# Side-chain swaps in a minibinder against a PIG-L family deacetylase

The starting design was a helical minibinder of 92 residues, resting mainly against surface loops of its target, a PIG-L family deacetylase. All structures and outcomes described here are a structural model's predictions, plausible but untested by experiment.

Target sequence: MDSYKKIAIIVAHPDDEILWAGGTILNHPEWRCFIVSLCRKSDPDRAPKFSRVLKDLNAEGIMGDLNDGPEQFPLNGNDVEDTIMSLLPAMNYDLIISHHPKGEYTSHLRHTEVSRAVINLWNAGQIKAHELWLFAYEDGKRQYFPIPIKRADLYFPLAVDIWQHKYDIMTKIYGYGKDTWESQSTPKDEAFWQFTDSGKALNWLKSQENNESISVI

Starting binder: SLEGLTSDERVRRIAVEAADELLRDYPNASTDEDVWWAAMTFFDYFEERGRRFSSVAEFEAAAQALVETRDPDFLAFARPRLRLAGFRPREQ

Computed backbone of the complex, before any changes:
């Protein structure tokens, strides 16, 4: 099996790349990662921190500025897709990593919107990649922190030093205090759903949406 | 249903306004994300109680009443969730 070499990581917010995949990135220093954060380019606190995180990971990346206000008004799917295509370098990727269509917790419509856009773009051939991984975490519904799903296609226990490095990025670079949700939730293991066929990913997404009448948000 | 209402922009705005009032007791809850976390506690509360709404106006009245009356059942429900987010009440 050939190793993965060119990886795109497409997330909604600066910190999602670390919370859900930071340990995996740290465990693969041979990966050439390009990290896209679709919100918060104009945030004078978050944007410089994202740049410092890229340096720490020896990764490249870029930010967009999709609306991220407290009302979380739904975005037009075409606008999300256009933003991804304007920011992501056009190349053949071995792997795309992104959000699950139900998000990692229920308060972030942006995670769902980004996930849907990535799957659509991959199926349309506008993003070229061999595989897609989607974050696999059980939603705590604001009652407990998200839990990596042991039955997911890929489950990666993190060594203590790798988790500590991930946690240091969250607390020392992104600056989350110990009592914040972000620092407390920082998962000790990471998990992903794996797709090798874009048509299967799209059909799976559509089946999820057709039965979404009971979803929160 | 409640789920159909949560995607309505007017309902989301109402929930944010109620959350802003709730968070007046939580001075370290200041970001847009913090406000939305708090707004979600209203939807969680109604869902757990099986409460359904037939209109935006009905939802507005119910959400406003929880905050205005400082409903003790709602506050007991919301407080652990706000604590999970790292929010700290003013009297601490």
């Amino acid at each position: 099996m050939d190793s993965y070499k060119k990886i795109a990581i497409i997330v909604a917010h600066p910190d999602d790349e670390i919370l859900w995949a930071g340990g995996t990135i740290l465990n693969h220093p041979e990966w050439r990662c390009f990290i896209v954060s679709l919100c918060r380019k104009s945030d004078p606190d978050r944007a410089p921190k994202f740049s410092r995180v890229l340096k720490d990971l020896n990764a490249e990346g870029i930010m967009g500025d999709l609306n991220d206000g407290p009302e979380q008004f739904p975005l037009n799917g075409n606008d999300v897709e256009d933003t991804i295509m304007s920011l992501l370098p056009a190349m053949n990727y071995d792997l795309i990593i992104s959000h699950h269509p139900k998000g990692e917790y229920t308060s972030h419509l942006r995670h769902t919107e980004v996930s849907r856009a990535v799957i659509n773009l991959w199926n349309a051939g506008q993003i070229k990649a061999h595989e897609l991984w989607l974050f696999a975490y059980e939603d705590g519904k604001r009652q407990y922190f998200p839990i990596p799903i042991k039955r997911a296609d890929l489950y990666f226990p993190l060594a203590v030093d790798i988790w500590q490095h991930k946690y240091d990025i969250m607390t020392k670079i992104y600056g989350y205090g110990k009592d914040t949700w972000e620092s407390q939730s920082t998962p000790k293991d990471e998990a992903f759903w794996q797709f090798t066929d874009s048509g299967k990913a799209l059909n799976w997404l559509k089946s999820q949406e057709n039965n979404e009448s009971i979803s929160v948000i | 249903s409640l789920e159909g209402l949560t995607s309505d922009e007017r309902v989301r705005r109402i929930a944010v306004e109620a959350a802003d009032e709730l968070l007046r007791d939580y001075p370290n809850a200041s970001t847009d994300e913090d406000v939305w976390w708090a707004a979600m506690t209203f939807f969680d509360y109604f869902e757990e109680r099986g409460r359904r709404f037939s209109s935006v106006a009905e939802f507005e009245a119910a959400a406003q009443a929880l905050v205005e009356t400082r409903d003790p059942d709602f506050l007991a429900f919301a407080r652990p969730r706000l604590r999970l987010a790292g929010f700290r009440p003013r009297e601490q």

Binder helix 1 lay along the target loop from Pro70 to Phe73, whose backbone took hydrogen bonds from binder Arg12. On helix 2, Trp36 leaned on that same loop, Glu33 paired with target Arg46, and Trp37, Met40 and Asp44 gathered around target Arg142. Helix 4 set Leu84 against the target stretch from Arg142 to Phe145.

Each mutant was built on and compared with the parent, the best design at that point. Swaps always refer to binder residues.

## M40Q and L84R

The mutant combining M40Q and L84R ranked far worse than the parent. Met40 had rested against target Arg142, and Leu84 against the target's Arg142, Gln143, Tyr144 and Phe145. With both made polar, the binder could not be placed reliably. Lost hydrophobic packing and a new positive charge near Arg142 were both plausible causes.

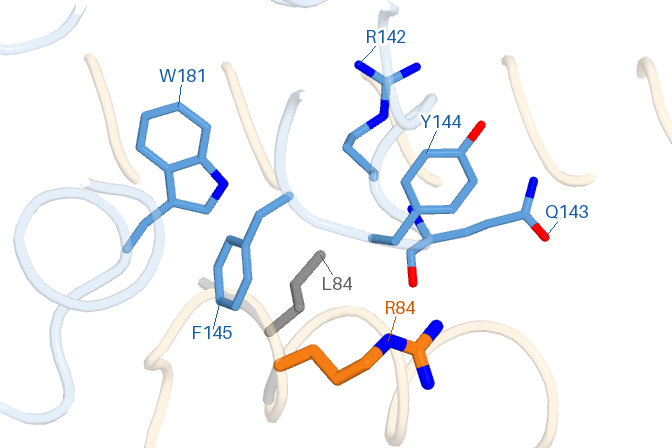
L84R laid onto the parent's pose near target Arg142 to Phe145 and Trp181, with the old side chain gray, the new one orange and target residues blue. Dashes in these pictures mark polar contacts in a single prediction; the text goes by what most predictions agree on, which may be fewer bonds.

## V16A and L84R

Pairing V16A with L84R was predicted to be very harmful. Val16, on helix 1, had covered target Pro70 and Glu71, which alanine would probably reach less well. No dependable binding mode emerged. The recurrence of L84R cast suspicion on that swap without isolating it.

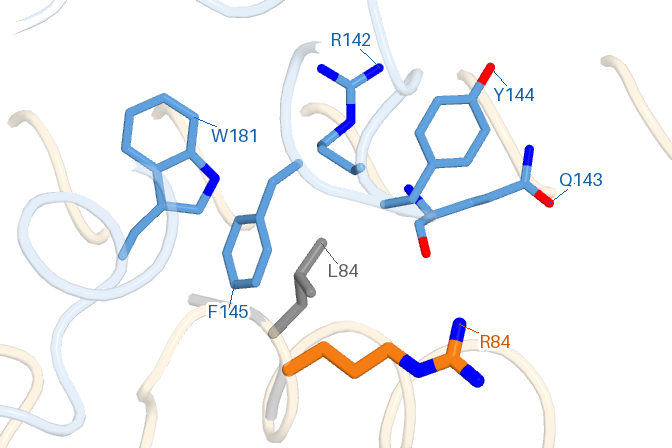
L84R from this mutant, overlaid on the parent's pose beside target Arg142 to Phe145 and Trp181.

## L84F

L84F alone was expected to give a much weaker binder. Leucine's fit against target Arg142 to Phe145 gave way to an uncertain placement of the whole binder. Since phenylalanine is also hydrophobic, the site seemed to select for size and shape too.

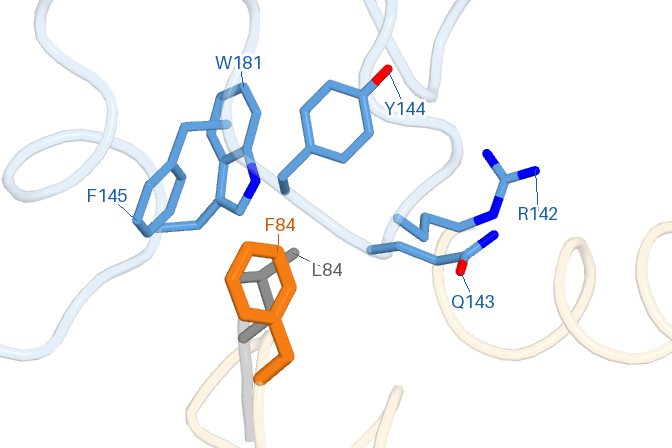
L84F beside target Arg142, Gln143, Tyr144, Phe145 and Trp181.

## M40S and L84M

With M40S and L84M, the modelled interface deteriorated sharply. Both original side chains had touched target Arg142, and the mutant had no well-defined position on the target. Serine removes most of methionine's reach, while methionine is more flexible than branched leucine, so either swap could have loosened the packing.

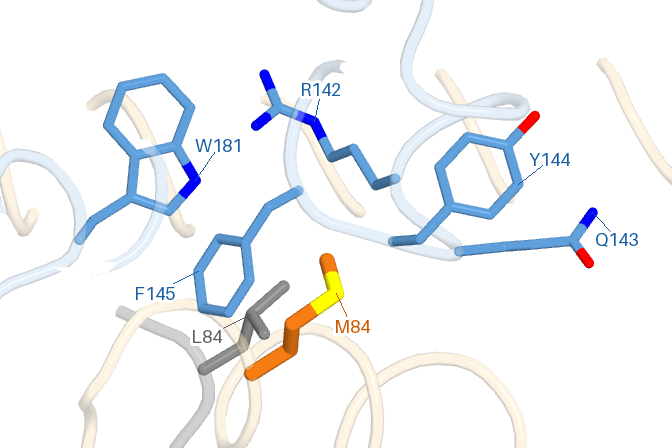
L84M with target Arg142 to Phe145 and Trp181.

## R13V

The helix 1 swap R13V ranked far better and became the parent. Arginine had only grazed target Glu71 and Phe73, whereas valine settled against the Phe73 ring. Binder Trp36 also left target Glu71 and picked up target Tyr105 and His108. A compact hydrophobic group probably suited the aromatic surface better than a long charged one, and may have let helix 2 seat more fully.

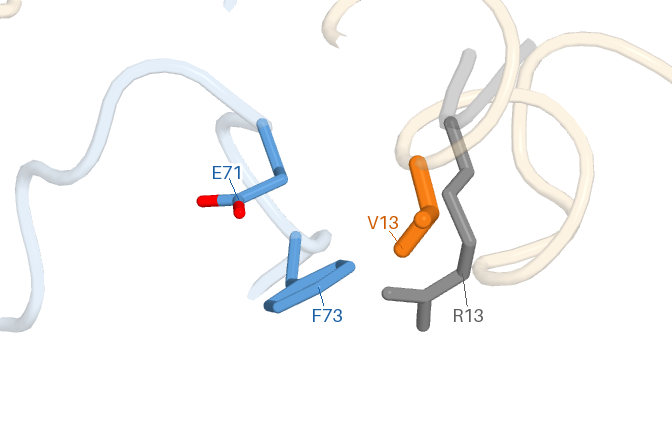
R13V next to target Glu71 and Phe73.

## F43V and E47F

Together, F43V and E47F on helix 2 were expected to hurt badly. Phe43 had merely brushed target Ile217, and Glu47 target Ile214, yet the mutant yielded no trustworthy complex. Such faint contacts did not explain so large a loss.

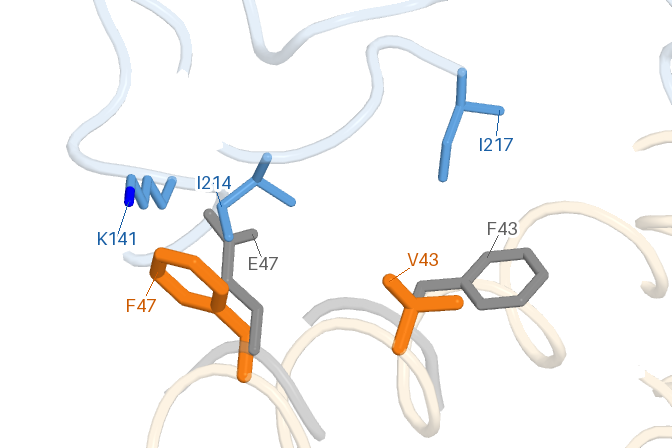
E47F and F43V laid onto the parent's pose, with target Lys141, Ile214 and Ile217.

## S7D and D20R

S7D and D20R, both on helix 1, were predicted to be helpful as a pair and were carried forward. Position 7 lost a slight touch on target Pro74, and position 20 gained one on target Pro70, too little to explain the result. The benefit may have been indirect, since new hydrophobic contacts appeared elsewhere: binder Leu5, Val11 and Phe43 met target Phe73, Ile217 and Val216, respectively.

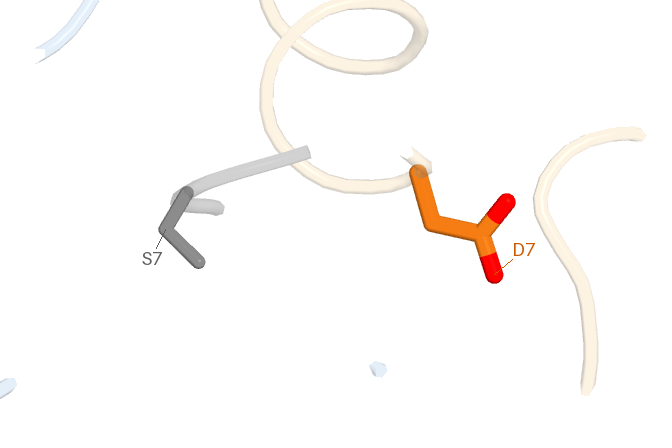
S7D with the old binder laid onto the new pose and no target residue close enough to draw.

## E33D and R88M

The modelled interface improved with E33D and R88M, and both joined the parent. Glu33 had formed a salt bridge to target Arg46 and a hydrogen bond to target Tyr105. The shorter aspartate gave up that hydrogen bond but bridged the target's Arg40 and Arg46, despite lying near the target acids Asp68 and Glu182. In a binder loop, Met88 lost arginine's salt bridge to target Asp179 and found no lasting partner. The added charge pairing at position 33 looked the likelier benefit, though the swaps were not separated.

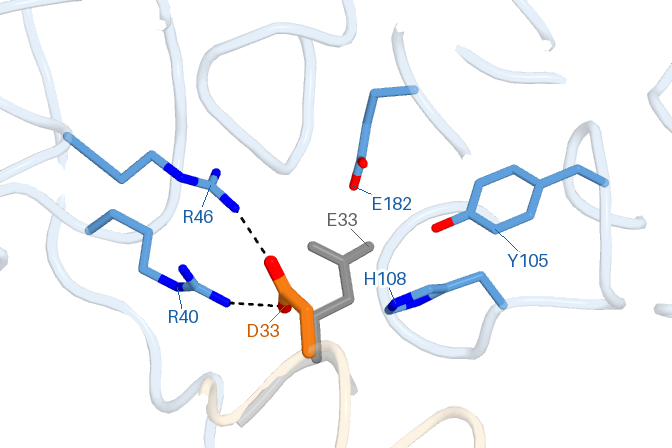
E33D among target Arg40, Arg46, Tyr105, His108 and Glu182.

## W36Y

The W36Y mutant was expected to be a weaker binder than the parent. Tryptophan had spanned two target loops, touching Pro70 and Gln72 on one and Tyr105, Thr106 and His108 on the other. Tyrosine lost Tyr105 and Thr106, suggesting that a single ring was too small to cover the site.

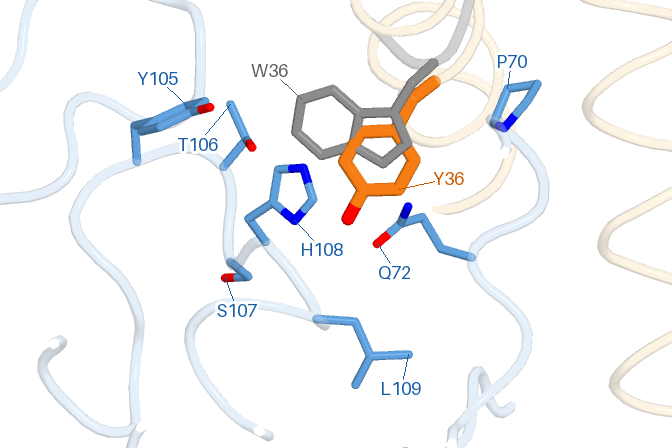
W36Y with target Pro70, Gln72 and Tyr105 to Leu109.

## F43Q and V56Y

F43Q with V56Y was predicted to be harmless but no improvement, so the parent stayed. Gln43 lost phenylalanine's packing against target Ile214 and Val216, and Tyr56, on helix 3, only skimmed target Ile217, where valine had sat closely. These contacts with the target's tail appeared dispensable, or were offset by binder Arg81 regaining target Arg142.

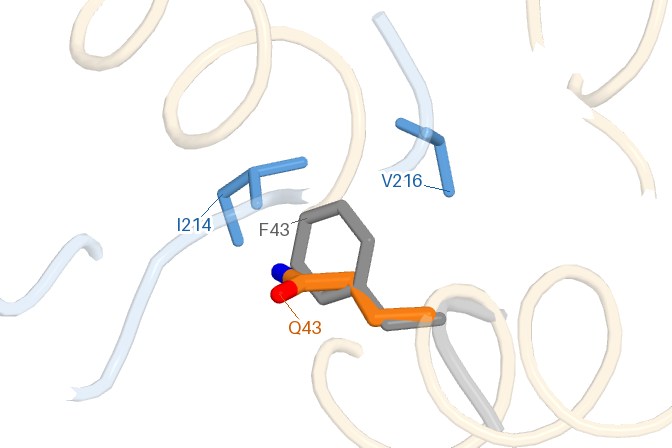
F43Q beside target Ile214 and Val216.

## M40L and S54E

Introducing M40L and S54E gave a mutant that ranked far worse. Leu40 still met target Arg142 but missed target Ile214, which methionine had reached, and binder Trp36 lost target Thr106 and His108. Loop position 54 remained at the fringe of target Ile217. The contacts pointed toward the shorter, branched leucine, although the new charge could have contributed.

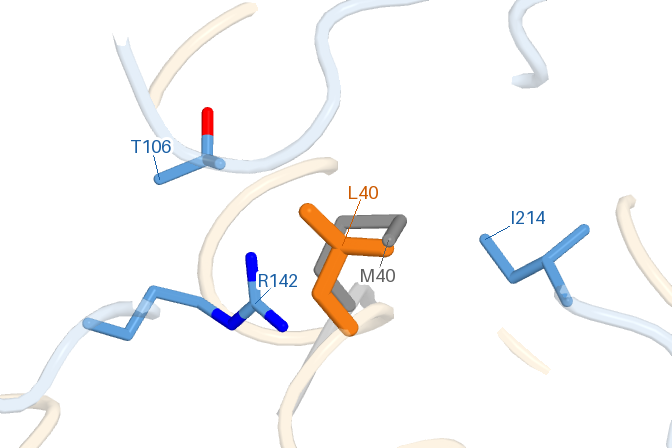
M40L with target Thr106, Arg142 and Ile214.

## V16Y and D32V

The modelled interface deteriorated severely under V16Y and D32V. Tyr16 kept target Pro70 but lost target Glu71, while Val32, on helix 2, added target Gly69 to aspartate's contact with Pro70. Binder Arg12 lost its hydrogen bonds to the target backbone at Glu71 and Gln72. Extra bulk may have shifted helix 1 along this loop, but neither swap could be blamed alone.

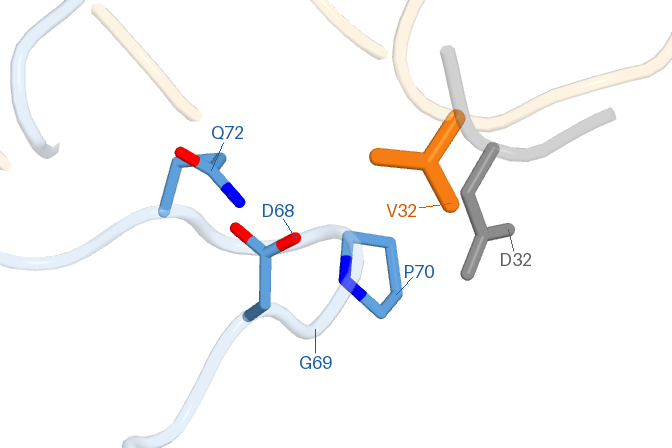
D32V near target Asp68, Gly69, Pro70 and Gln72.

## W36F

W36F was predicted to be harmful. Like tyrosine, phenylalanine retained the target's Pro70, Gln72 and His108 but let go of Tyr105 and Thr106. Seeing the same loss with and without a hydroxyl suggested that the indole's breadth was what mattered.

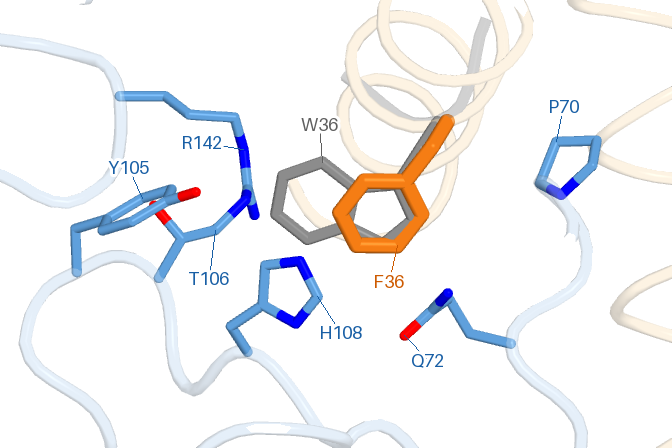
W36F among target Pro70, Gln72, Tyr105, Thr106, His108 and Arg142.

## W36Y and L84R

A much weaker binder was expected from W36Y plus L84R. Tyr36 gained a hydrogen bond to the backbone of target Ser107 but lost target Tyr105, Thr106 and His108. Arg84 made only glancing contacts around the target loop where leucine had nestled. Because W36Y alone had cost less, the further drop implicated L84R, perhaps through poor packing and repulsion from target Arg142.

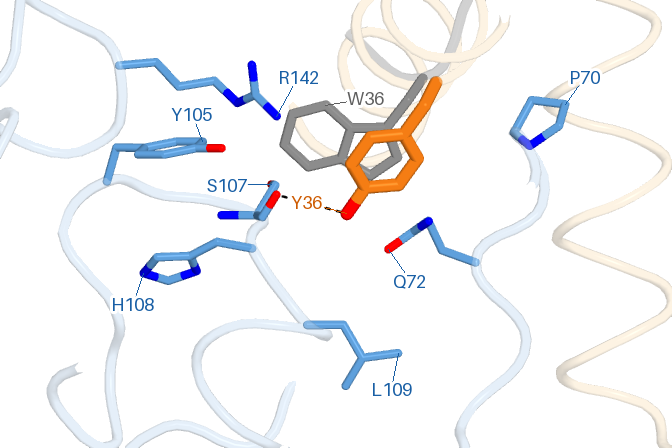
W36Y in the double mutant, with target Pro70, Gln72, Tyr105, Ser107, His108, Leu109 and Arg142.

## D8F and R52W

The mutant carrying D8F and R52W ranked worse. Asp8, on helix 1, and Arg52, in a loop, had hydrogen-bonded to the target backbone at Ile214 and Ser215, respectively. Phe8 instead lay against target Pro74, and Trp52 against target Ile214 and Ser215, while binder Arg12 lost its bond to target Gln72. The added aromatic packing apparently did not repay the lost hydrogen bonds.

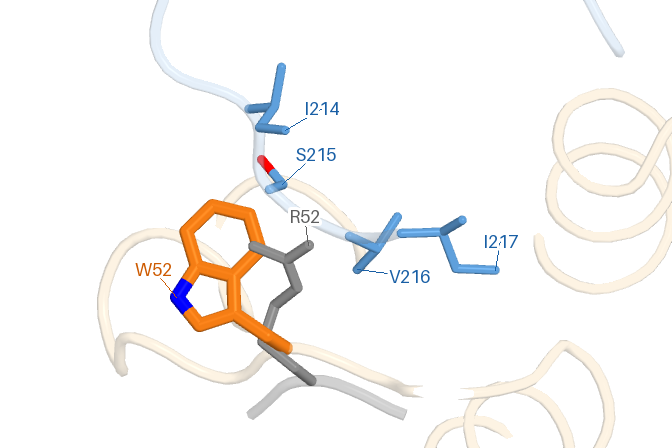
R52W alongside target Ile214, Ser215, Val216 and Ile217.

## W37F

On its own, W37F was expected to hurt greatly. This helix 2 tryptophan had touched target Thr106, Arg142 and Trp181, and phenylalanine kept only Arg142. The larger ring system probably served to link these separate segments of the target.

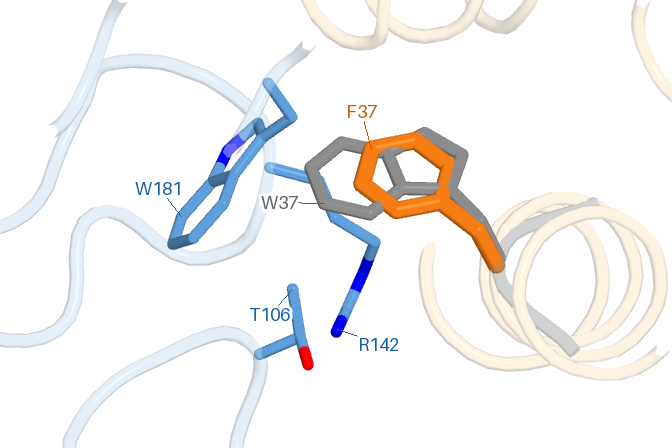
W37F with target Thr106, Arg142 and Trp181.

## The final design and what the target wants

The best design carried S7D, R13V, D20R, E33D and R88M. It ranked far better than the start, and its interface was predicted with confidence.

Final binder: SLEGLTDDERVRVIAVEAARELLRDYPNASTDDDVWWAAMTFFDYFEERGRRFSSVAEFEAAAQALVETRDPDFLAFARPRLRLAGFMPREQ

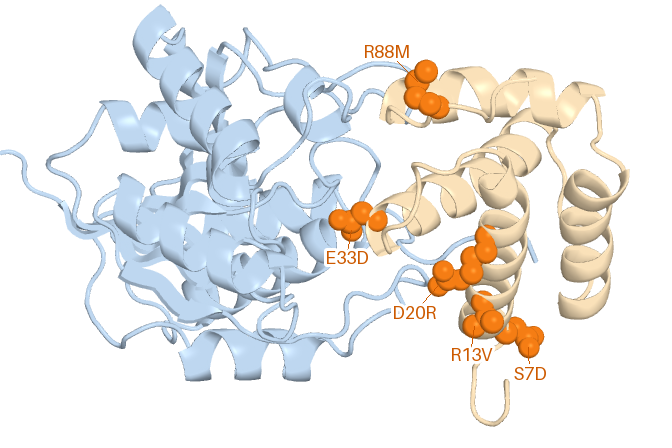
The whole final complex, with the target pale blue, the binder pale orange and side chains that differ from the start as orange spheres.

The predictions favored a binder centered on helix 2, with tryptophans at 36 and 37 reaching across separate target segments. Around target Arg142 they favored leucine at binder position 84 and, on evidence from paired swaps only, methionine at 40. Binder Asp44 supplied a salt bridge there but was never varied. Aspartate at 33 appeared to suit target Arg40 and Arg46.

Along the target's Pro70 to Pro74 loop, the preferred binder had compact valines at 13 and, less certainly, 16, with Arg12 holding the target backbone. At the target's tail, hydrogen bonds from binder Asp8 and Arg52 seemed more valuable than packing by binder Phe43 and Val56.

The predictions argued against smaller rings at binder positions 36 and 37, arginine or phenylalanine at 84, and arginine at 13. Shortening Met40, resizing Val16 and combining F43V with E47F also looked best avoided, with the caution that those results came from double mutants.